# Mutating a minibinder against Campylobacter lari Cla_1413

The target is the UPF0102 protein Cla_1413 from Campylobacter lari.

Target sequence: MALSQYLFGIKGEDIACEYLKNKDFEILERNFHSKFGEIDIIAKKDKILHFIEVKSTQGNYEVAYRLDGKKYNKIIKTIEYYFMKHKSNENFQLDLLCVYKDDIKLLENISY

Starting binder sequence: MSERRRFVNEVAALFDEAAREGRYANSPRFRRLYSLVSDVASDDDEVDDEDMEIAEEALAFLQQ

All structures and binding effects described here are computed predictions, not experimental measurements.

## Pro28 to Asn and Glu53 to Trp

Changing binder Pro28 to Asn in helix 2 and Glu53 to Trp in helix 3 is predicted to be deleterious. Neither this variant nor the starting design docks convincingly, so contacts cannot explain the difference. The starting design remains the parent sequence, meaning the best design so far, on which the next mutations are made.

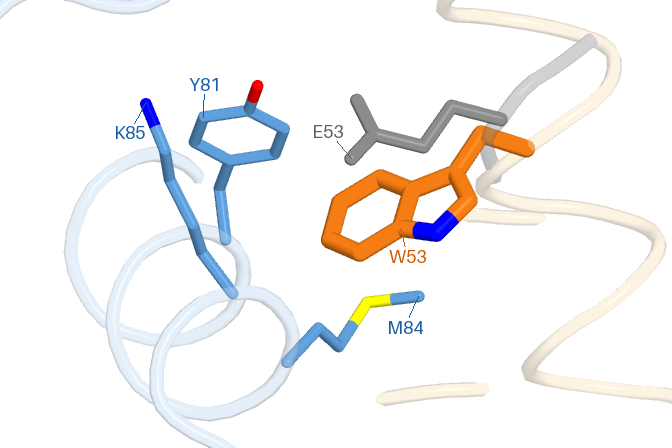
Binder Glu53 to Trp with target Tyr81, Met84 and Lys85, showing the old side chain in gray, the new one in orange and target residues in blue. Here and below, any dashes link polar atoms that lie close in one sampled model; some don't hold up in repeat predictions, and the text doesn't count them.

## Leu33 to Lys

Leu33 to Lys, in helix 2, scores below the parent sequence. No reliable binding mode is available for either. Putting a charge in place of a hydrophobic side chain could disturb the binder's own packing or a potential binding surface.

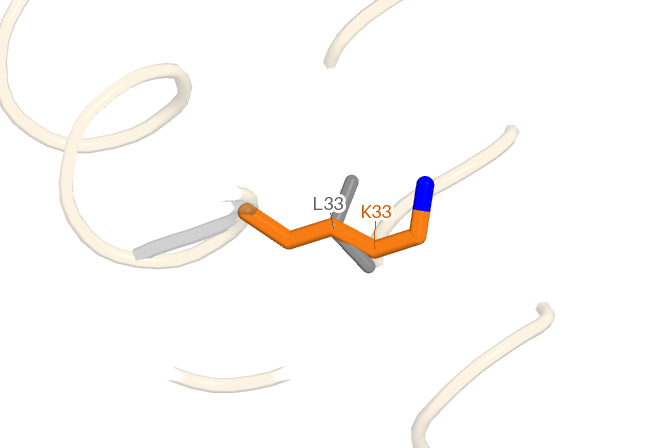
Binder Leu33 to Lys, with the old binder overlaid on the new pose and no target residue near enough to draw.

## Leu33 to Ile, Glu50 to Val, Glu53 to Lys and Glu57 to Leu

The variant combining Leu33 to Ile, Glu50 to Val, Glu53 to Lys and Glu57 to Leu underperforms in silico. Helix 3 becomes much less acidic, but the binder's placement stays uncertain, and no single mutation can be blamed.

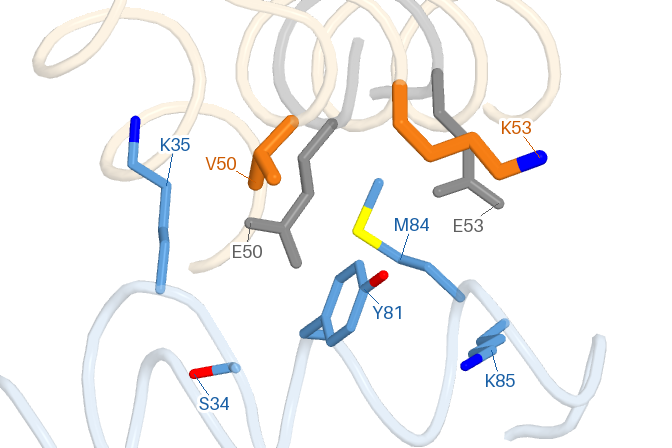
Binder Glu50 to Val and Glu53 to Lys, with target Ser34, Lys35, Tyr81, Met84 and Lys85.

## Pro28 to Ser, Asp39 to Asn, Glu50 to Lys and Glu57 to Thr

Together, Pro28 to Ser, Asp39 to Asn, Glu50 to Lys and Glu57 to Thr give a poorer predicted binder. These mutations remove negative charge from helices 2 and 3 while keeping the positions polar, and no dependable interface emerges.

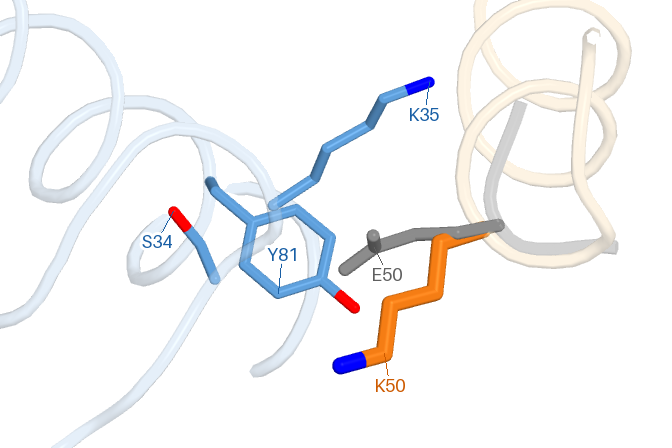
Binder Glu50 to Lys, with target Ser34, Lys35 and Tyr81.

## Leu33 to Trp and Ile54 to Glu

With Leu33 to Trp and Ile54 to Glu, the design is inferior by the score. A bulky ring and a carboxylate replace aliphatic side chains. Either could upset helix packing, though the modelled complex is too uncertain to tell.

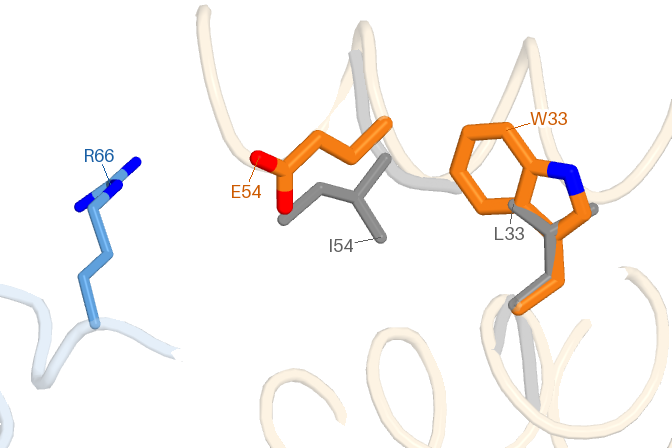
Binder Ile54 to Glu and Leu33 to Trp, with target Arg66 and the old binder overlaid on the new pose.

## Leu36 to Gly and Glu57 to Asp

Pairing Leu36 to Gly with Glu57 to Asp is predicted to be deleterious. There are no trustworthy contacts to compare. Both replacements favor helices less than the originals do, so helices 2 and 3 may be destabilized.

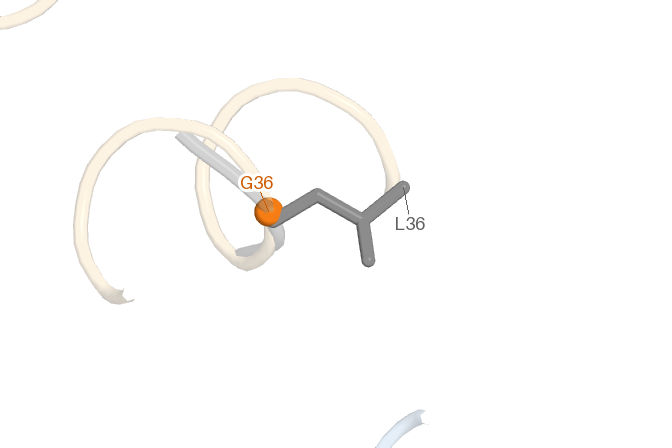
Binder Leu36 to Gly, with the old binder superimposed on the new pose and no target residue within drawing range.

## Arg29 to Leu and Ile54 to Leu

Arg29 to Leu with Ile54 to Leu scores below the parent sequence. The first removes a charge from helix 2, and the second only alters side-chain branching in helix 3. Docking remains unresolved, leaving the cause open.

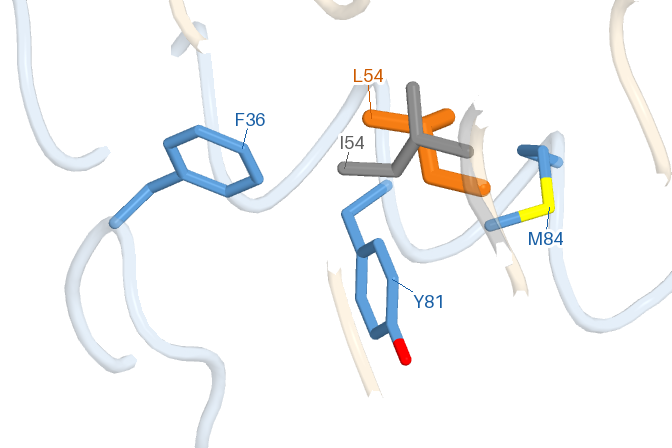
Binder Ile54 to Leu, with target Phe36, Tyr81 and Met84.

## Glu50 to Gln and Glu53 to Arg

Mutating Glu50 to Gln and Glu53 to Arg yields a poorer predicted binder. One charge is neutralized and another reversed about a turn apart on helix 3, but the model offers no credible contacts to account for the loss.

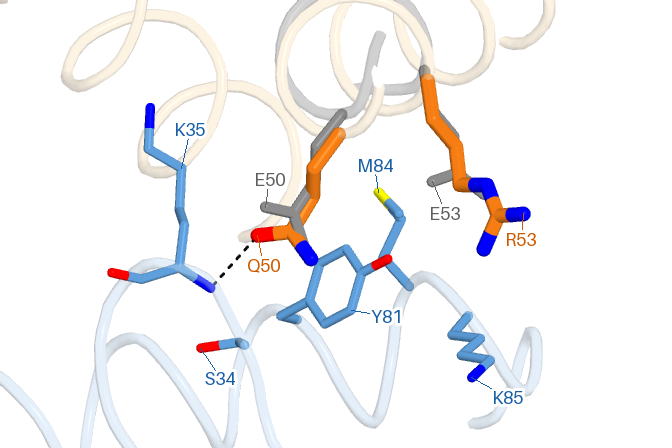
Binder Glu50 to Gln and Glu53 to Arg, with target Ser34, Lys35, Tyr81, Met84 and Lys85.

## Ser35 to Ala and Asp39 to Leu

The variant carrying Ser35 to Ala and Asp39 to Leu underperforms in silico. Helix 2 loses a hydroxyl and a carboxylate, and its more hydrophobic surface still does not settle on a clear site.

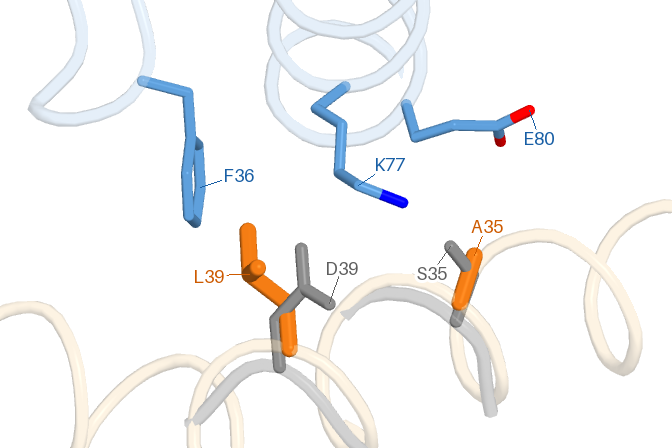
Binder Asp39 to Leu and Ser35 to Ala, with target Phe36, Lys77 and Glu80.

## Val40 to Thr and Glu56 to Arg

Val40 to Thr plus Glu56 to Arg is predicted to be neutral. Threonine roughly preserves valine's shape in helix 2, while arginine reverses a charge on helix 3. The binding mode stays undefined, and the starting design is still the parent sequence.

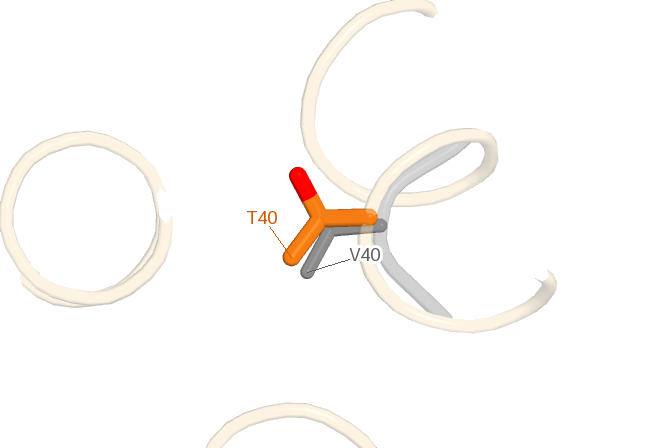
Binder Val40 to Thr, with no target residue close enough to show.

## Pro28 to Phe, Arg32 to Lys, Glu50 to Gln and Glu57 to Ile

Combining Pro28 to Phe, Arg32 to Lys, Glu50 to Gln and Glu57 to Ile is inferior by the score. The added hydrophobic side chains bring no well-defined complex, and the individual effects cannot be separated.

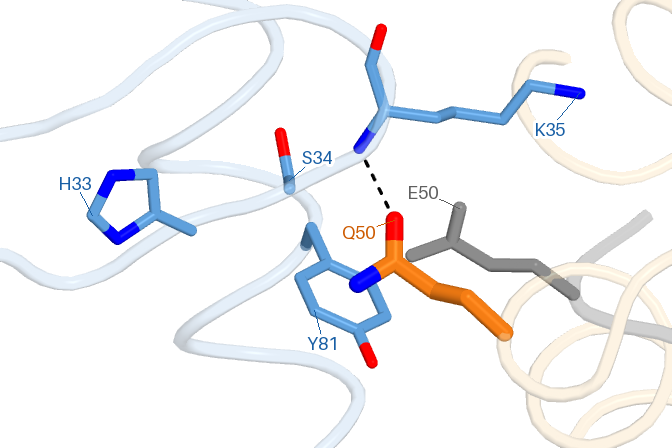
Binder Glu50 to Gln, with target His33, Ser34, Lys35 and Tyr81.

## Val37 to Ile, Asp39 to Ala, Val47 to Pro and Glu50 to Gln

The variant with Val37 to Ile, Asp39 to Ala, Val47 to Pro and Glu50 to Gln outperforms the parent sequence in silico and replaces it. The binder now docks in a credible position. Its Ala39 rests against target Phe36 and Lys77. Its Gln50 lies against target Ser34, Lys35 and Tyr81, hydrogen bonding to the Lys35 backbone and to Tyr81.

Binder Ile37 and the loop residue Pro47 make no consistent target contact, though they could influence the fold. A small side chain at 39 may let helix 2 approach closely while the amide at 50 anchors helix 3. Still, Gln50 also appears in two earlier, poorer variants, so the credit belongs to the combination.

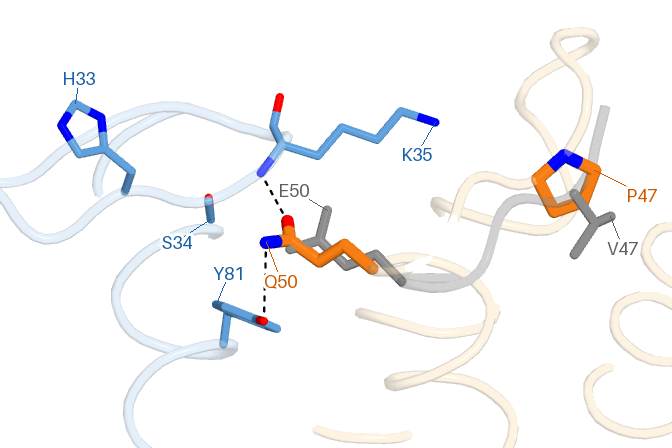
Binder Glu50 to Gln and Val47 to Pro, with target His33, Ser34, Lys35 and Tyr81.

## Leu33 to Lys and Ile54 to Leu

Leu33 to Lys with Ile54 to Leu scores far below the new parent sequence. Beforehand, binder Leu33 touches target Met84, and binder Ile54 fits against target Phe36, Tyr81 and Met84. Afterward, the docking is no longer reliable.

A charge beside this hydrophobic patch is a plausible cause, and Lys33 is also unfavorable alone in the starting design. The altered shape at 54 may contribute too. Neither mutation is kept.

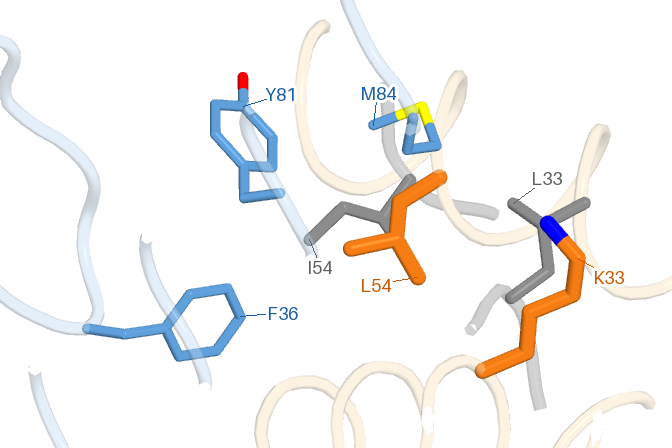
Binder Ile54 to Leu and Leu33 to Lys, with target Phe36, Tyr81 and Met84.

## Pro28 to Arg and Glu46 to Pro

Introducing Pro28 to Arg and Glu46 to Pro is predicted to be beneficial, and both are carried forward. Binder Arg28 contacts target Asn89, as the proline does, while loop position 46 has no persistent target contact either way. The contacts therefore do not explain the gain, although proline might usefully stiffen the loop.

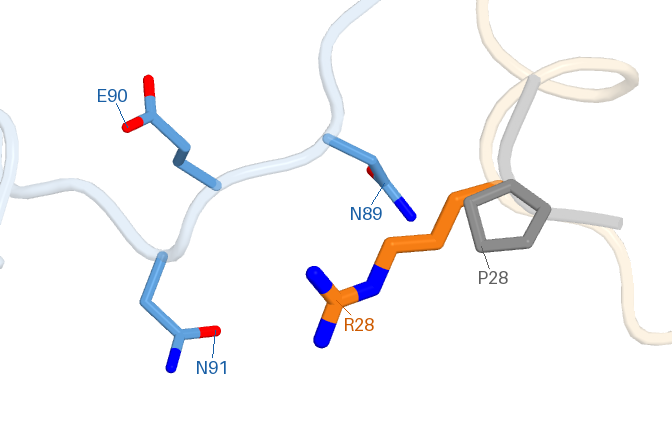
Binder Pro28 to Arg, with target Asn89, Glu90 and Asn91.

## Ala19 to Asp

Ala19 to Asp scores about level with the parent sequence and is not retained. Neither side chain at this helix 1 position steadily engages the target, which probably explains why the added charge is tolerated.

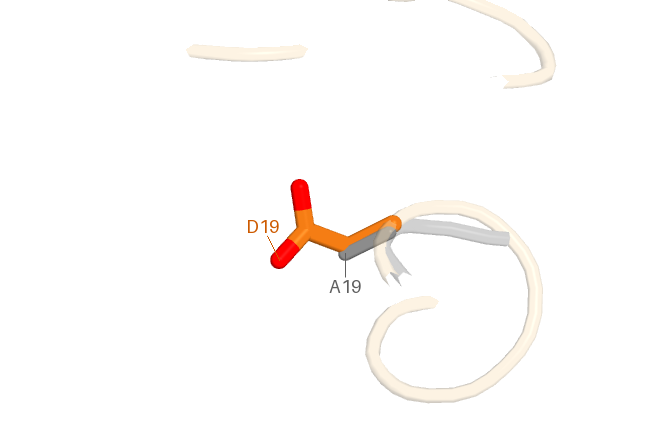
Binder Ala19 to Asp, with no target residue near enough to appear.

## Arg29 to Ile, Asp48 to Glu, Asp51 to Glu and Glu57 to Asp

As a set, Arg29 to Ile, Asp48 to Glu, Asp51 to Glu and Glu57 to Asp are predicted to be neutral. Binder Ile29 removes a positive charge near target Lys87 but only grazes target Asn89. Loop position 48 has no stable target contact before or after.

The acids at binder positions 51 and 57 keep their salt bridges to target Lys35 and Lys87, respectively, and 57 still touches target Met84. These charge pairs seem to tolerate either side-chain length. The parent sequence is unchanged.

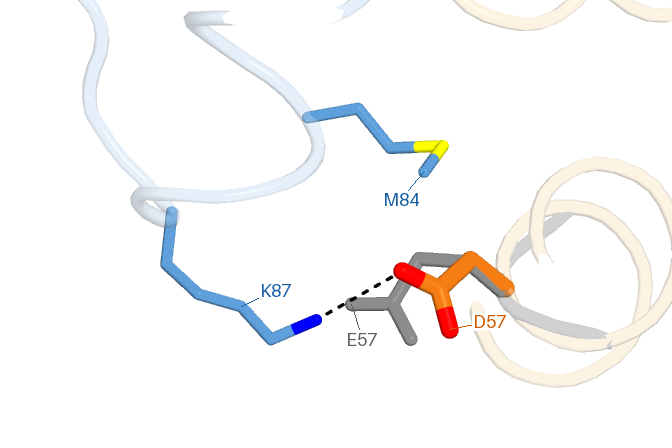
Binder Glu57 to Asp, with target Met84 and Lys87.

## Arg32 to Ile

Arg32 to Ile, in helix 2, gives a far better predicted binder and becomes the parent sequence. Both side chains lie against target Glu80 and Phe83, but isoleucine gives up arginine's hydrogen bond to target Asn89. Meanwhile, binder Arg28 gains hydrogen bonds to the backbone of target Asn89 and Glu90, and binder Arg29 no longer sits near the like charge of target Lys87.

This single mutation accounts for the gain. A nonpolar side chain probably suits the Phe83 surface better, and removing the long arginine may let Arg28 settle against the target loop.

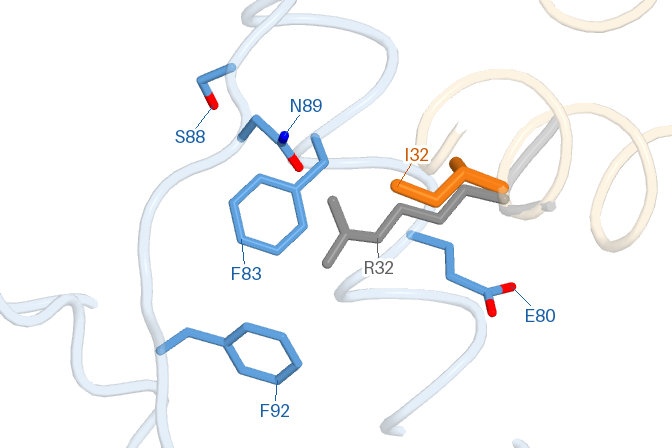
Binder Arg32 to Ile, with target Glu80, Phe83, Ser88, Asn89 and Phe92.

## Ile32 to Phe and Asp51 to Ser

With Ile32 to Phe and Asp51 to Ser, the variant is superior by the score, and both mutations are kept. Binder Phe32 retains contact with target Glu80 and Phe83 and also reaches target Phe92. Binder Ser51 hydrogen bonds to target Lys35, replacing aspartate's packing and salt bridge.

Elsewhere, binder Val40 now meets target Phe36, binder Arg28 loses its hydrogen bond to the target Asn89 backbone, and binder Asp43 loses a salt bridge to target Lys35. Broader aromatic packing may outweigh these losses, but neither mutation is tested alone.

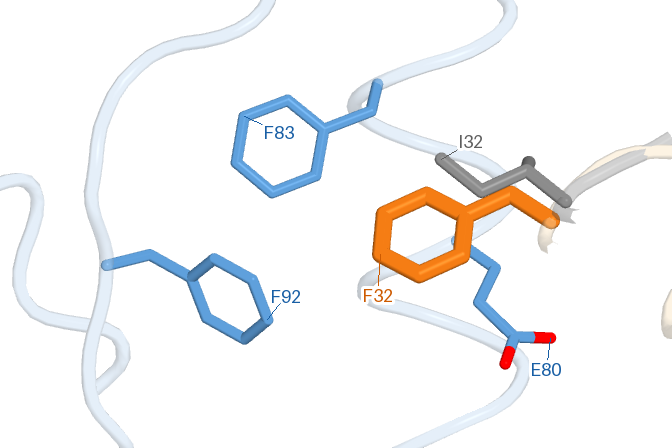
Binder Ile32 to Phe, with target Glu80, Phe83 and Phe92.

## The resulting design

This last variant is the best overall, scoring far above the starting design with a confidently predicted interface. Relative to the start, it carries Arg28, Phe32, Ile37, Ala39, Pro46, Pro47, Gln50 and Ser51.

Final binder sequence: MSERRRFVNEVAALFDEAAREGRYANSRRFRFLYSLISAVASDDDPPDDQSMEIAEEALAFLQQ

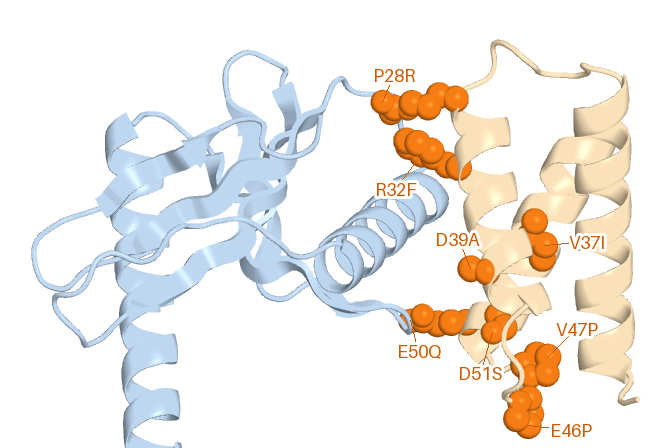
The whole final complex, with the target in pale blue, the binder in pale orange and side chains that differ from the start as orange spheres.

## What this target wants from a binder

The predictions favor a hydrophobic face built from binder helices 2 and 3. The clearest evidence is at position 32, where a nonpolar side chain is preferred beside target Phe83, and phenylalanine extends to target Phe92. Binder Leu33, Leu36, Val40 and Ile54 together cover target Phe36, Tyr81 and Met84, with a small Ala39 against target Phe36 and Lys77.

Around that center, the favored design supplies polar partners, though their individual contributions are not isolated. Binder Arg28 hydrogen bonds to target Asn89 and the Glu90 backbone, binder Ser35 to target Lys77 and Glu80, binder Gln50 to target Tyr81 and the Lys35 backbone, and binder Ser51 to target Lys35. Binder Asp48, Glu53 and Glu57 form salt bridges with target Lys35, Lys85 and Lys87, respectively.

The predictions argue against arginine at binder position 32 and lysine at 33. More tentatively, since the evidence comes from combined mutations, they also discourage replacing Leu36 or Ile54 and removing the negative charges at 53 and 57.